The target is a DUF1257 domain-containing protein from Thermodesulfobacteriota. Its site combines a helix with largely nonpolar side chains, a neighbouring beta strand and a loop near the N terminus. The binder is a 64-residue minibinder. All structures and binding outcomes here are predicted, not measured.

Target sequence: MSHVSHIQLKIYDLSAIKRACSRMGFRFMENQKTYIWYGKLVEPEKYPLPPGITEEELGHCDHAIQIPNARYEIGIIKRNGSYMLLCDFWDSKLKRAIGENGGLLKQAYGVEVIKEAVRKKRYSYNEKQVNSGIELTITL

Starting binder: VRLIRPVEDENGEIYIIVAAEIDAKTEEEYRRLRRKAREAAEKLLEEAGKDLPPDIRIEIDFVQ

The predicted pose of the binder on its target:
């Protein structure tokens, strides 16, 4: 089943999403105006589009994220002073790479935002991948 | 930061754990340093929170 979903990020900070892509091995495609998805809505009454998104908008974006070995891409769309991420979770490789509902990508973005705040305060930090997450140890 | 995922039957909450390492020789020194570290971590997260998705939970943990 095709499920287009959005991940709302508060973006004045494209650099944080670029760093998140880098850490996850994804390619940030600046100014790519289309993203690959299934191309057709399936059962739209059962699986409605995110609020504020029309069918005609699908596949169009301001930037994109390409995931190695995945067929579909993630679209980054500027909306009302922030960026929205859209993708079609029907691609199992894309879904595995970013997690159910995009949770792994959101986590990576959040880590990069926190790391930037740490750097601005001149704190030291150490980063370690553990089980299913990332441990950031900050030295004050 | 340590991701602790809730069991899949929850709302899919995403956690980031910010661990502050405390090097203390006495319990009283540990309490003092922990208080200072908590204050610093709260200020840090208040600033960072402006740019975070609202469905990310951040927990502060203190380790030795």
């Amino acid at each position: 089943m095709s499920h287009v979903s959005h991940i709302q990020l508060k973006i004045y900070d494209l650099s944080a999403i670029k760093r998140a892509c880098s850490r996850m091995g994804f390619r940030f495609m600046e100014n790519q105006k289309t993203y690959i998805w299934y191309g057709k809505l399936v059962e739209p009454e059962k699986y409605p589009l995110p609020p504020g998104i029309t069918e005609e908008e699908l596949g169009h974006c301001d930037h994109a994220i390409q995931i190695p070995n995945a067929r579909y891409e993630i679209g980054i769309i500027k909306r009302n002073g922030s960026y929205m991420l859209l993708c079609d979770f029907w691609d199992s490789k894309l879904k595995r790479a970013i997690g159910e509902n995009g949770g792994l990508l959101k986590q990576a973005y959040g880590v990069e935002v926190i790391k930037e705040a740490v750097r601005k305060k001149r704190y030291s930090y150490n980063e370690k991948q553990v089980n299913s997450g990332i441990e950031l140890t900050i030295t004050l | 930061v340590r991701l602790i995922r809730p069991v899949e039957d929850e709302n899919g909450e995403i956690y980031i754990i910010v661990a502050a390492e405390i090097d203390a020789k006495t319990e009283e020194e540990y309490r003092r340093l922990r208080r200072k570290a908590r204050e610093a971590a709260e200020k840090l997260l208040e600033e960072a929170g402006k740019d975070l998705p609202p469905d990310i939970r951040i927990e502060i943990d203190f380790v030795q």

Each mutant is compared with the reference, the best design so far, which is initially the starting binder. Swaps are always in the binder.

The first mutant carries R2K and D51N, both in loops. Arg2 touches target Val130 and forms a salt bridge with Glu135, while Asp51 touches target Val113 and hydrogen-bonds through its backbone to Tyr109. Predicted affinity is about the same, so the reference stays. The mutant has no reliable pose, but both swaps are chemically mild, which may explain the tolerance.

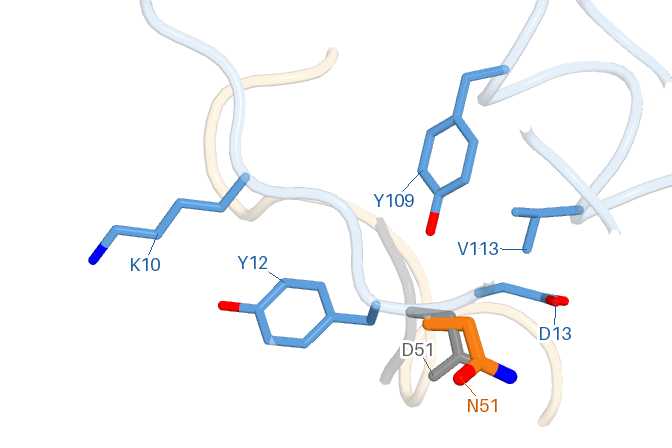
D51N is shown with the old side chain gray, the new one orange, and target residues including Tyr12, Tyr109 and Val113 blue. Throughout, dashed lines are the polar contacts of just the one model drawn; a bond that most other predictions lack is treated as absent in the text.

Next, R2A removes that salt bridge, and L44Y replaces a helix leucine resting on target Ala117 and Val118. This mutant is predicted to bind more weakly. Its contacts are uncertain, though tyrosine may be too bulky or polar for that patch.

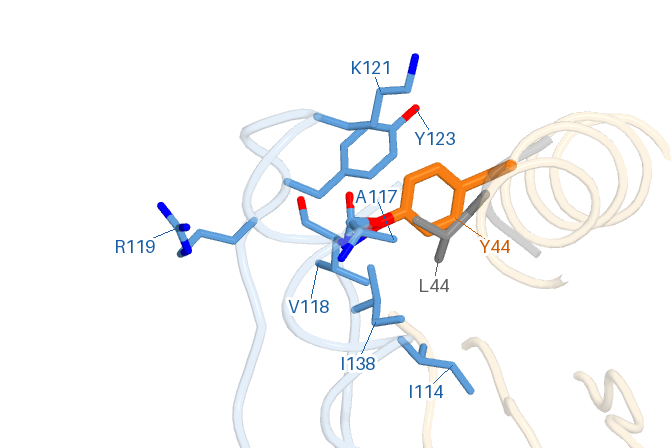
L44Y is shown near target Ala117, Val118, Lys121 and Tyr123.

V18M changes a first-strand valine that touches target Ile138, and K50Y a loop lysine with no consistent partner. The pair is expected to reduce affinity. No dependable pose emerges; perhaps valine, a good strand former, fits better than the longer methionine.

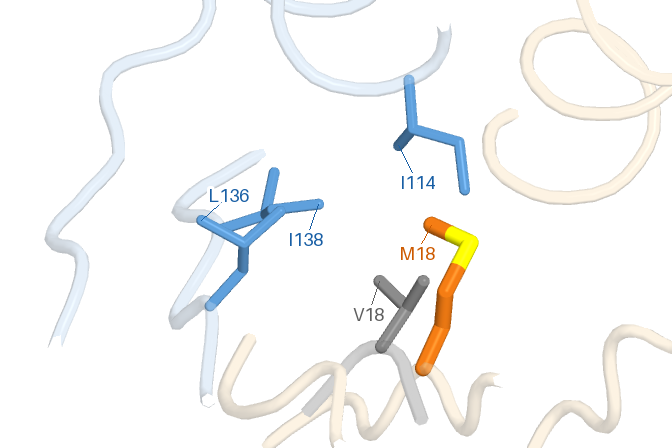
V18M is shown with target Ile114, Leu136 and Ile138.

L3Q and R5I alter the binder's opening loop, where Leu3 meets target Gln107 and Gly133, and Arg5 grazes target Ser132. Predicted affinity hardly moves, and neither swap is kept. The new contacts are unresolved, but the old ones seem dispensable.

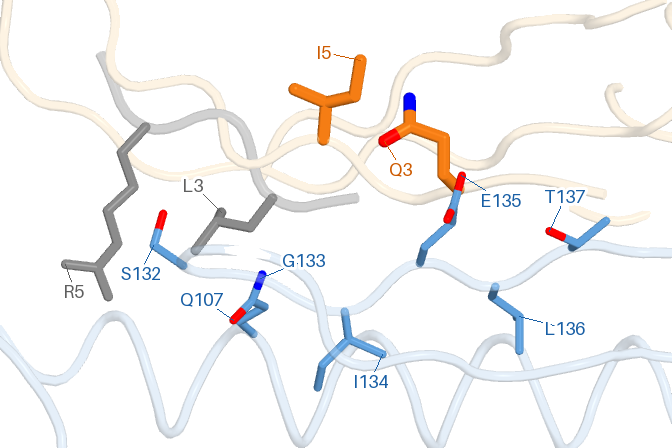
L3Q and R5I are overlaid on the reference pose near target Gln107, Ser132 and Gly133.

Y15F removes a hydroxyl from a first-strand tyrosine that brushes target Gln107. It comes with E59L, at a second-strand position lacking regular target contact. Together they are predicted to weaken binding. The pose is uncertain, and the sparse original contacts do not explain the loss.

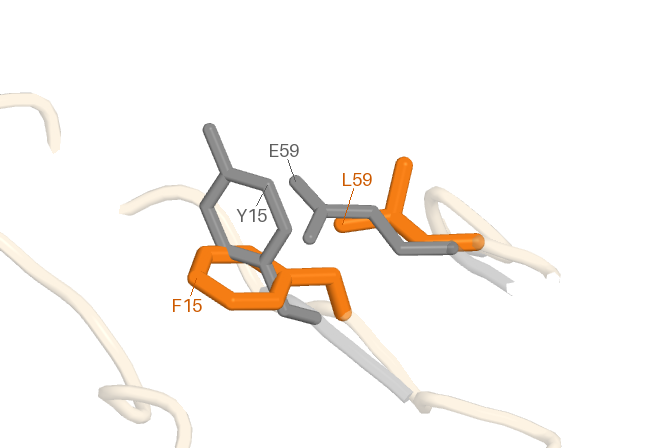
Y15F and E59L are shown with no target residue close enough to draw.

A19S, L52P and I60R come together. Strand residue Ala19 forms backbone hydrogen bonds with target Leu136 and Ile138, loop residue Leu52 lies against target Gly110 and Val113, and Ile60, in the second strand, has no lasting partner. Predicted affinity is lower. With no trustworthy pose, one guess is that proline sacrifices leucine's nonpolar contact.

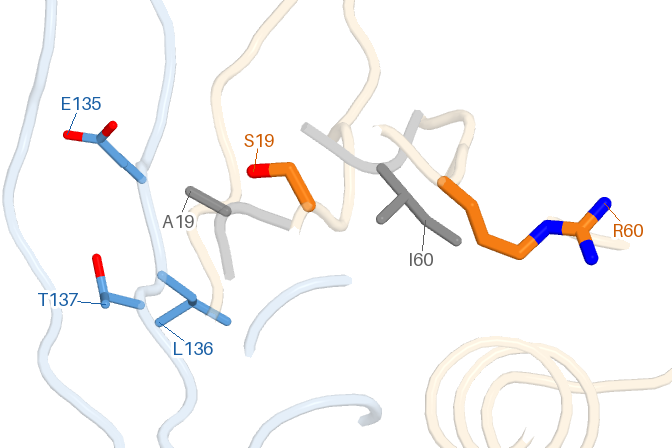
A19S and I60R are shown with target Glu135, Leu136 and Thr137.

The next mutant combines V1L, L44E and D51E. Val1 touches target Glu135 and pairs its backbone with Leu136, while binder Leu44 and Asp51 lie along the target helix. It is predicted to bind more weakly and cannot be placed reliably. A charge facing target Ala117 and Val118 is a plausible cost, and both mutants that replace Leu44 fare poorly.

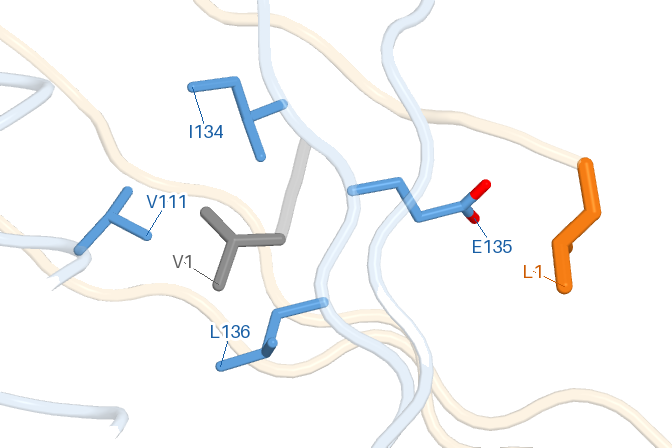
V1L is overlaid on the reference pose near target Ile134, Glu135 and Leu136.

A19L and L52A revisit the alanine paired with the target strand and the leucine over target Gly110 and Val113. They are expected to reduce affinity. The new contacts are unknown, but alanine, like proline earlier, would shrink the nonpolar surface at position 52. Position 19 changes both times too, so the blame is tentative.

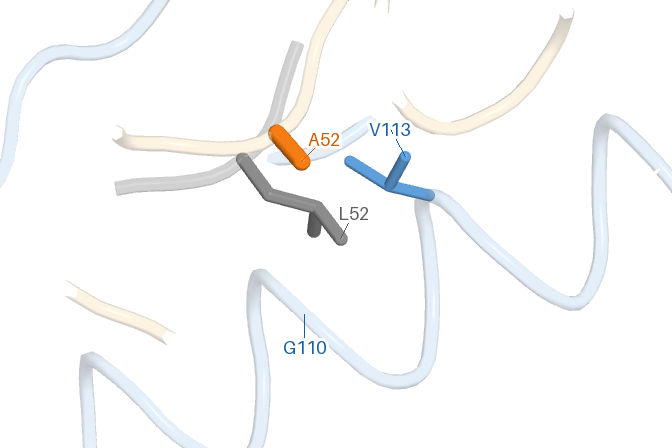
L52A is shown with target Gly110 and Val113.

I16N and A20W both sit in the first strand. Ile16 nestles against target Gly110, Val111 and Ile114, whereas Ala20 only skims target Ile138. Predicted affinity is lower. The pose is unclear, but burying a polar amide in that nonpolar patch is probably costly, and tryptophan's bulk may contribute.

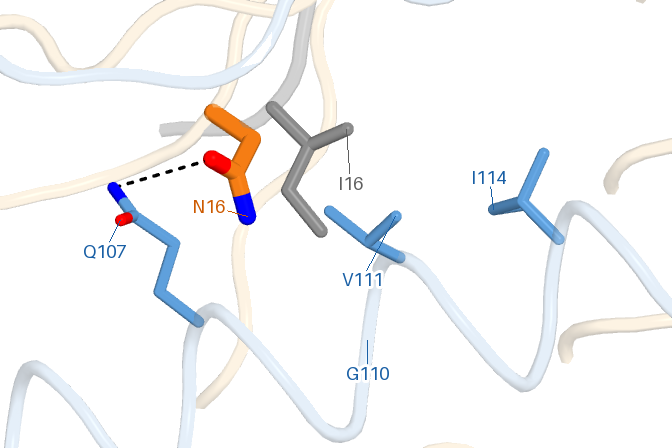
I16N is shown with target Gln107, Gly110, Val111 and Ile114.

R2G, A19R and A48R replace the arginine paired with target Glu135, the strand-pairing alanine, and a helix alanine touching target Ile114. Predicted affinity is essentially unchanged, and the reference stays.

In a shifted pose, binder Arg19 keeps the backbone bonds and adds contact with target Thr137, a reminder that strand pairing can survive a very different side chain. Binder Arg48 touches target Val113 but approaches the like-charged Lys120. Binder positions 2, 3 and 40 lose contacts, while Tyr15 gains a hydrogen bond to target Gln107, and Lys50 and Asp51 reach target Tyr12. Gains and losses may cancel.

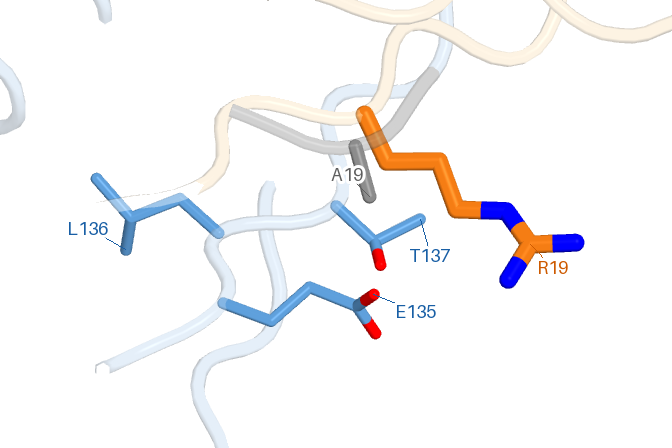
A19R is shown with target Glu135, Leu136 and Thr137.

I14P and I56T replace two loop isoleucines, the first touching target Gly103 and Gln107, the second target Lys106. This mutant is predicted to bind more tightly and becomes the reference.

Binder Pro14 keeps both partners and adds target Leu104, and the backbone of binder Tyr15 now bonds to target Gln107. Thr56 loses its hold on the target, as Leu3 largely does. Proline's ring restricts the backbone and may shape the entry to the strand, although the swaps are not tested separately.

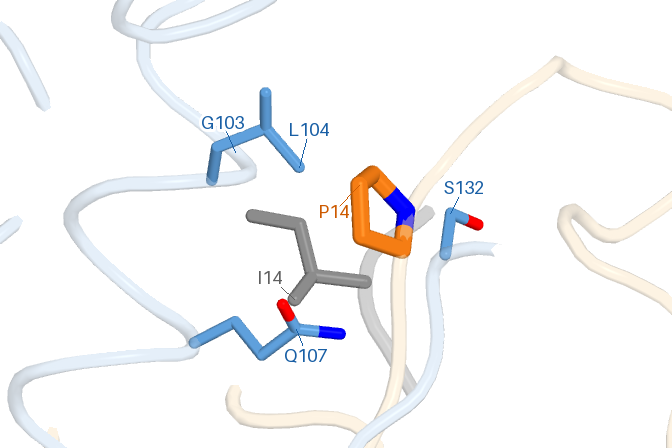
I14P is shown in superimposed binders near target Gly103, Leu104 and Gln107.

E13N, E21R and K50R follow. Loop residue Glu13 and strand residue Glu21 have no consistent partners, and Lys50 just grazes target Tyr12. Predicted affinity is much lower. There is no reliable pose, and the old contacts do not account for so large a drop.

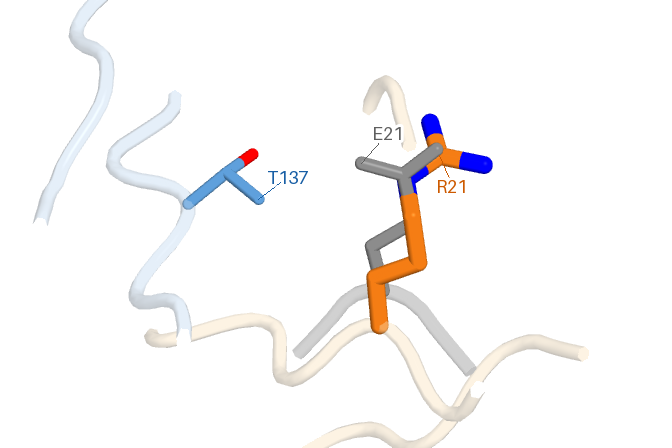
E21R is shown with target Thr137.

E13N and K50R are then tried alone, at the same peripheral loop positions. This mutant is also predicted to bind far more weakly, so the loss does not require E21R. Its pose is again unresolved, leaving the cause unexplained.

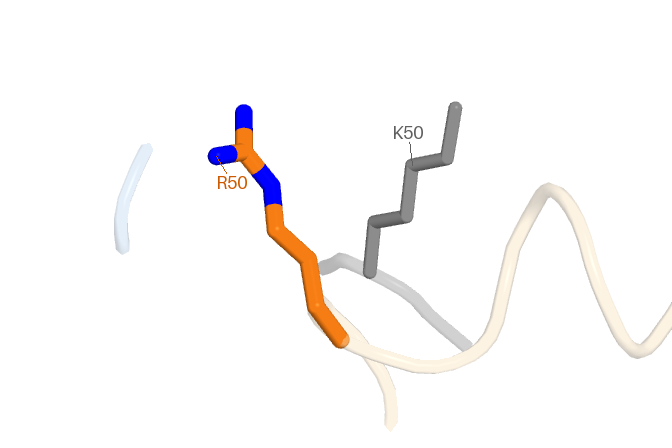
K50R is shown with no target residue close enough to draw.

R2H changes an arginine now without a firm partner, I16M the isoleucine on target Gly110, Val111 and Ile114, and L45F a helix leucine also on target Ile114. These swaps are predicted to weaken binding greatly. The new contacts are uncertain, but the packing around target Ile114 may depend on shape as well as hydrophobicity.

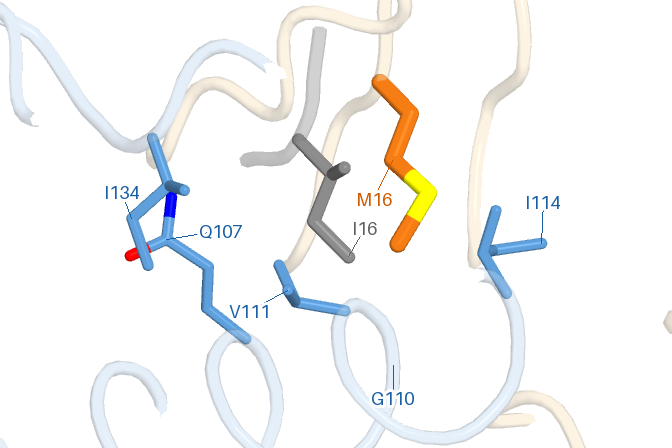
I16M is shown with target Gly110, Val111, Ile114 and Ile134.

L3Y replaces a leucine that now only brushes target Glu135, and P14A the proline against target Gly103, Leu104 and Gln107. The pair is expected to reduce affinity. No firm pose is available, but the result fits a useful role for the proline ring, without clearing Tyr3.

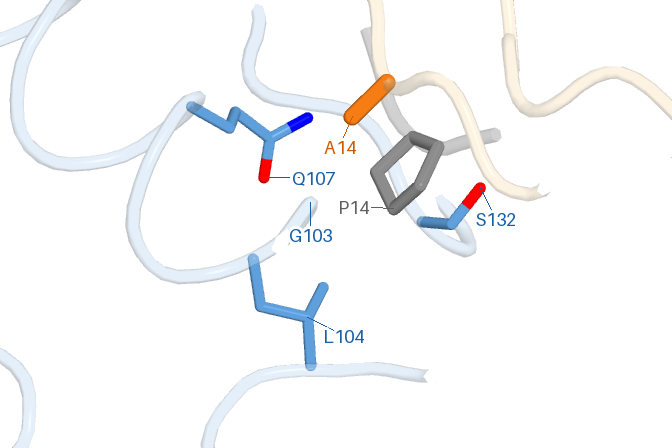
P14A is shown with target Gly103, Leu104 and Gln107.

I4D and T56I change two loop residues without stable target contacts, the second swap restoring the original isoleucine. Predicted affinity is much higher, and this becomes the reference.

Binder Ile56 again lies against target Lys106, whose long hydrocarbon stem can suit a nonpolar partner. The pose shifts: the backbone of binder Glu13 bonds to target Ser132, and binder Tyr15 settles on target Ser132 and Gly133. Binder Ala48, Asp51 and Leu52 each give up an interaction with the target helix. Asp4 finds no regular partner, so any contribution from it is probably indirect.

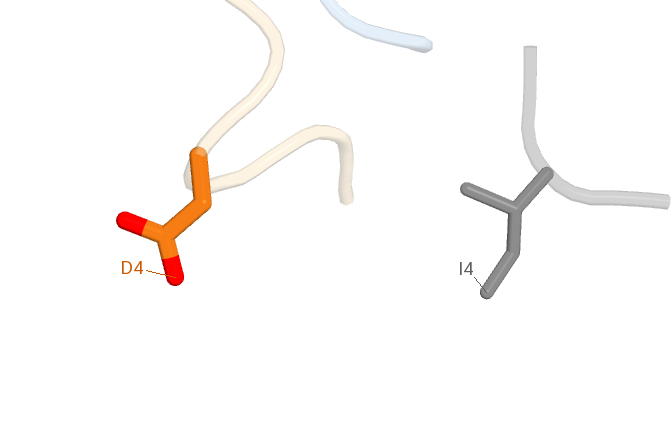
I4D is shown in superimposed binders, with no target residue close enough to draw.

E21R, K50R and R57P are made on this reference. Here Glu21 touches target Thr137, hydrogen-bonds to Thr139 and pairs its backbone with Ile138. Lys50 rests on target Tyr12, and loop residue Arg57 has no persistent partner. The swaps are predicted to strengthen binding, and all are kept.

Arg21 retains the old contacts except the bond to target Thr139, and Arg50 stays on target Tyr12. New hydrogen bonds join binder Tyr15 to the backbone of target Val130, and binder Asp51 to target Tyr109 and the Tyr12 backbone, while binder Pro53 leaves Tyr109. Pro57 has no consistent target contact but may stiffen its loop. Both arginine swaps appeared in earlier losses, which casts suspicion on E13N, though the background has changed.

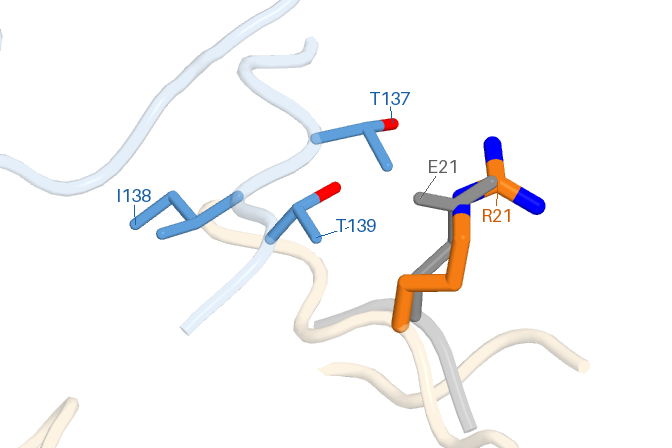
E21R is shown with target Thr137, Ile138 and Thr139.

That mutant is the best overall. It carries I4D, I14P, E21R, K50R and R57P, and is predicted to bind far more tightly than the starting binder.

Final binder: VRLDRPVEDENGEPYIIVAARIDAKTEEEYRRLRRKAREAAEKLLEEAGRDLPPDIPIEIDFVQ

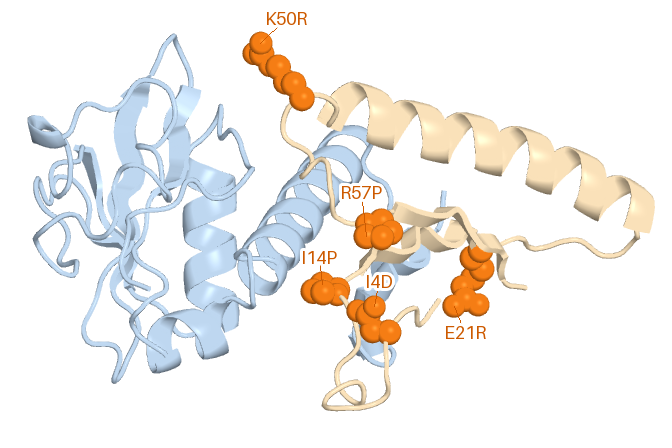
The final complex is shown with the target pale blue, the binder pale orange, and side chains that differ from the start as orange spheres.

The predictions favor a binder that pairs a strand with target Ile134, Leu136 and Ile138, through the backbones of binder positions 15, 17, 19 and 21. Tyrosine at 15 adds a side-chain hydrogen bond, and 19 and 21 can accommodate arginine. They also favor aliphatic cover for the target helix, with binder Ile16, Val18, Leu45 and Leu52 around target Ile114, and binder Leu44 on target Ala117 and Val118. At the edges, the favored design sets Pro14 against target Gly103 and Leu104, Ile56 and Asp55 against target Lys106, Glu47 opposite target Lys121, and Arg50 and Asp51 beside target Tyr12.

The predictions argue against polar, bulkier or much smaller replacements in the aliphatic cluster, and for caution in replacing binder Glu13, Pro14 or Tyr15. Since every mutant combines swaps, these preferences for single positions remain inferences.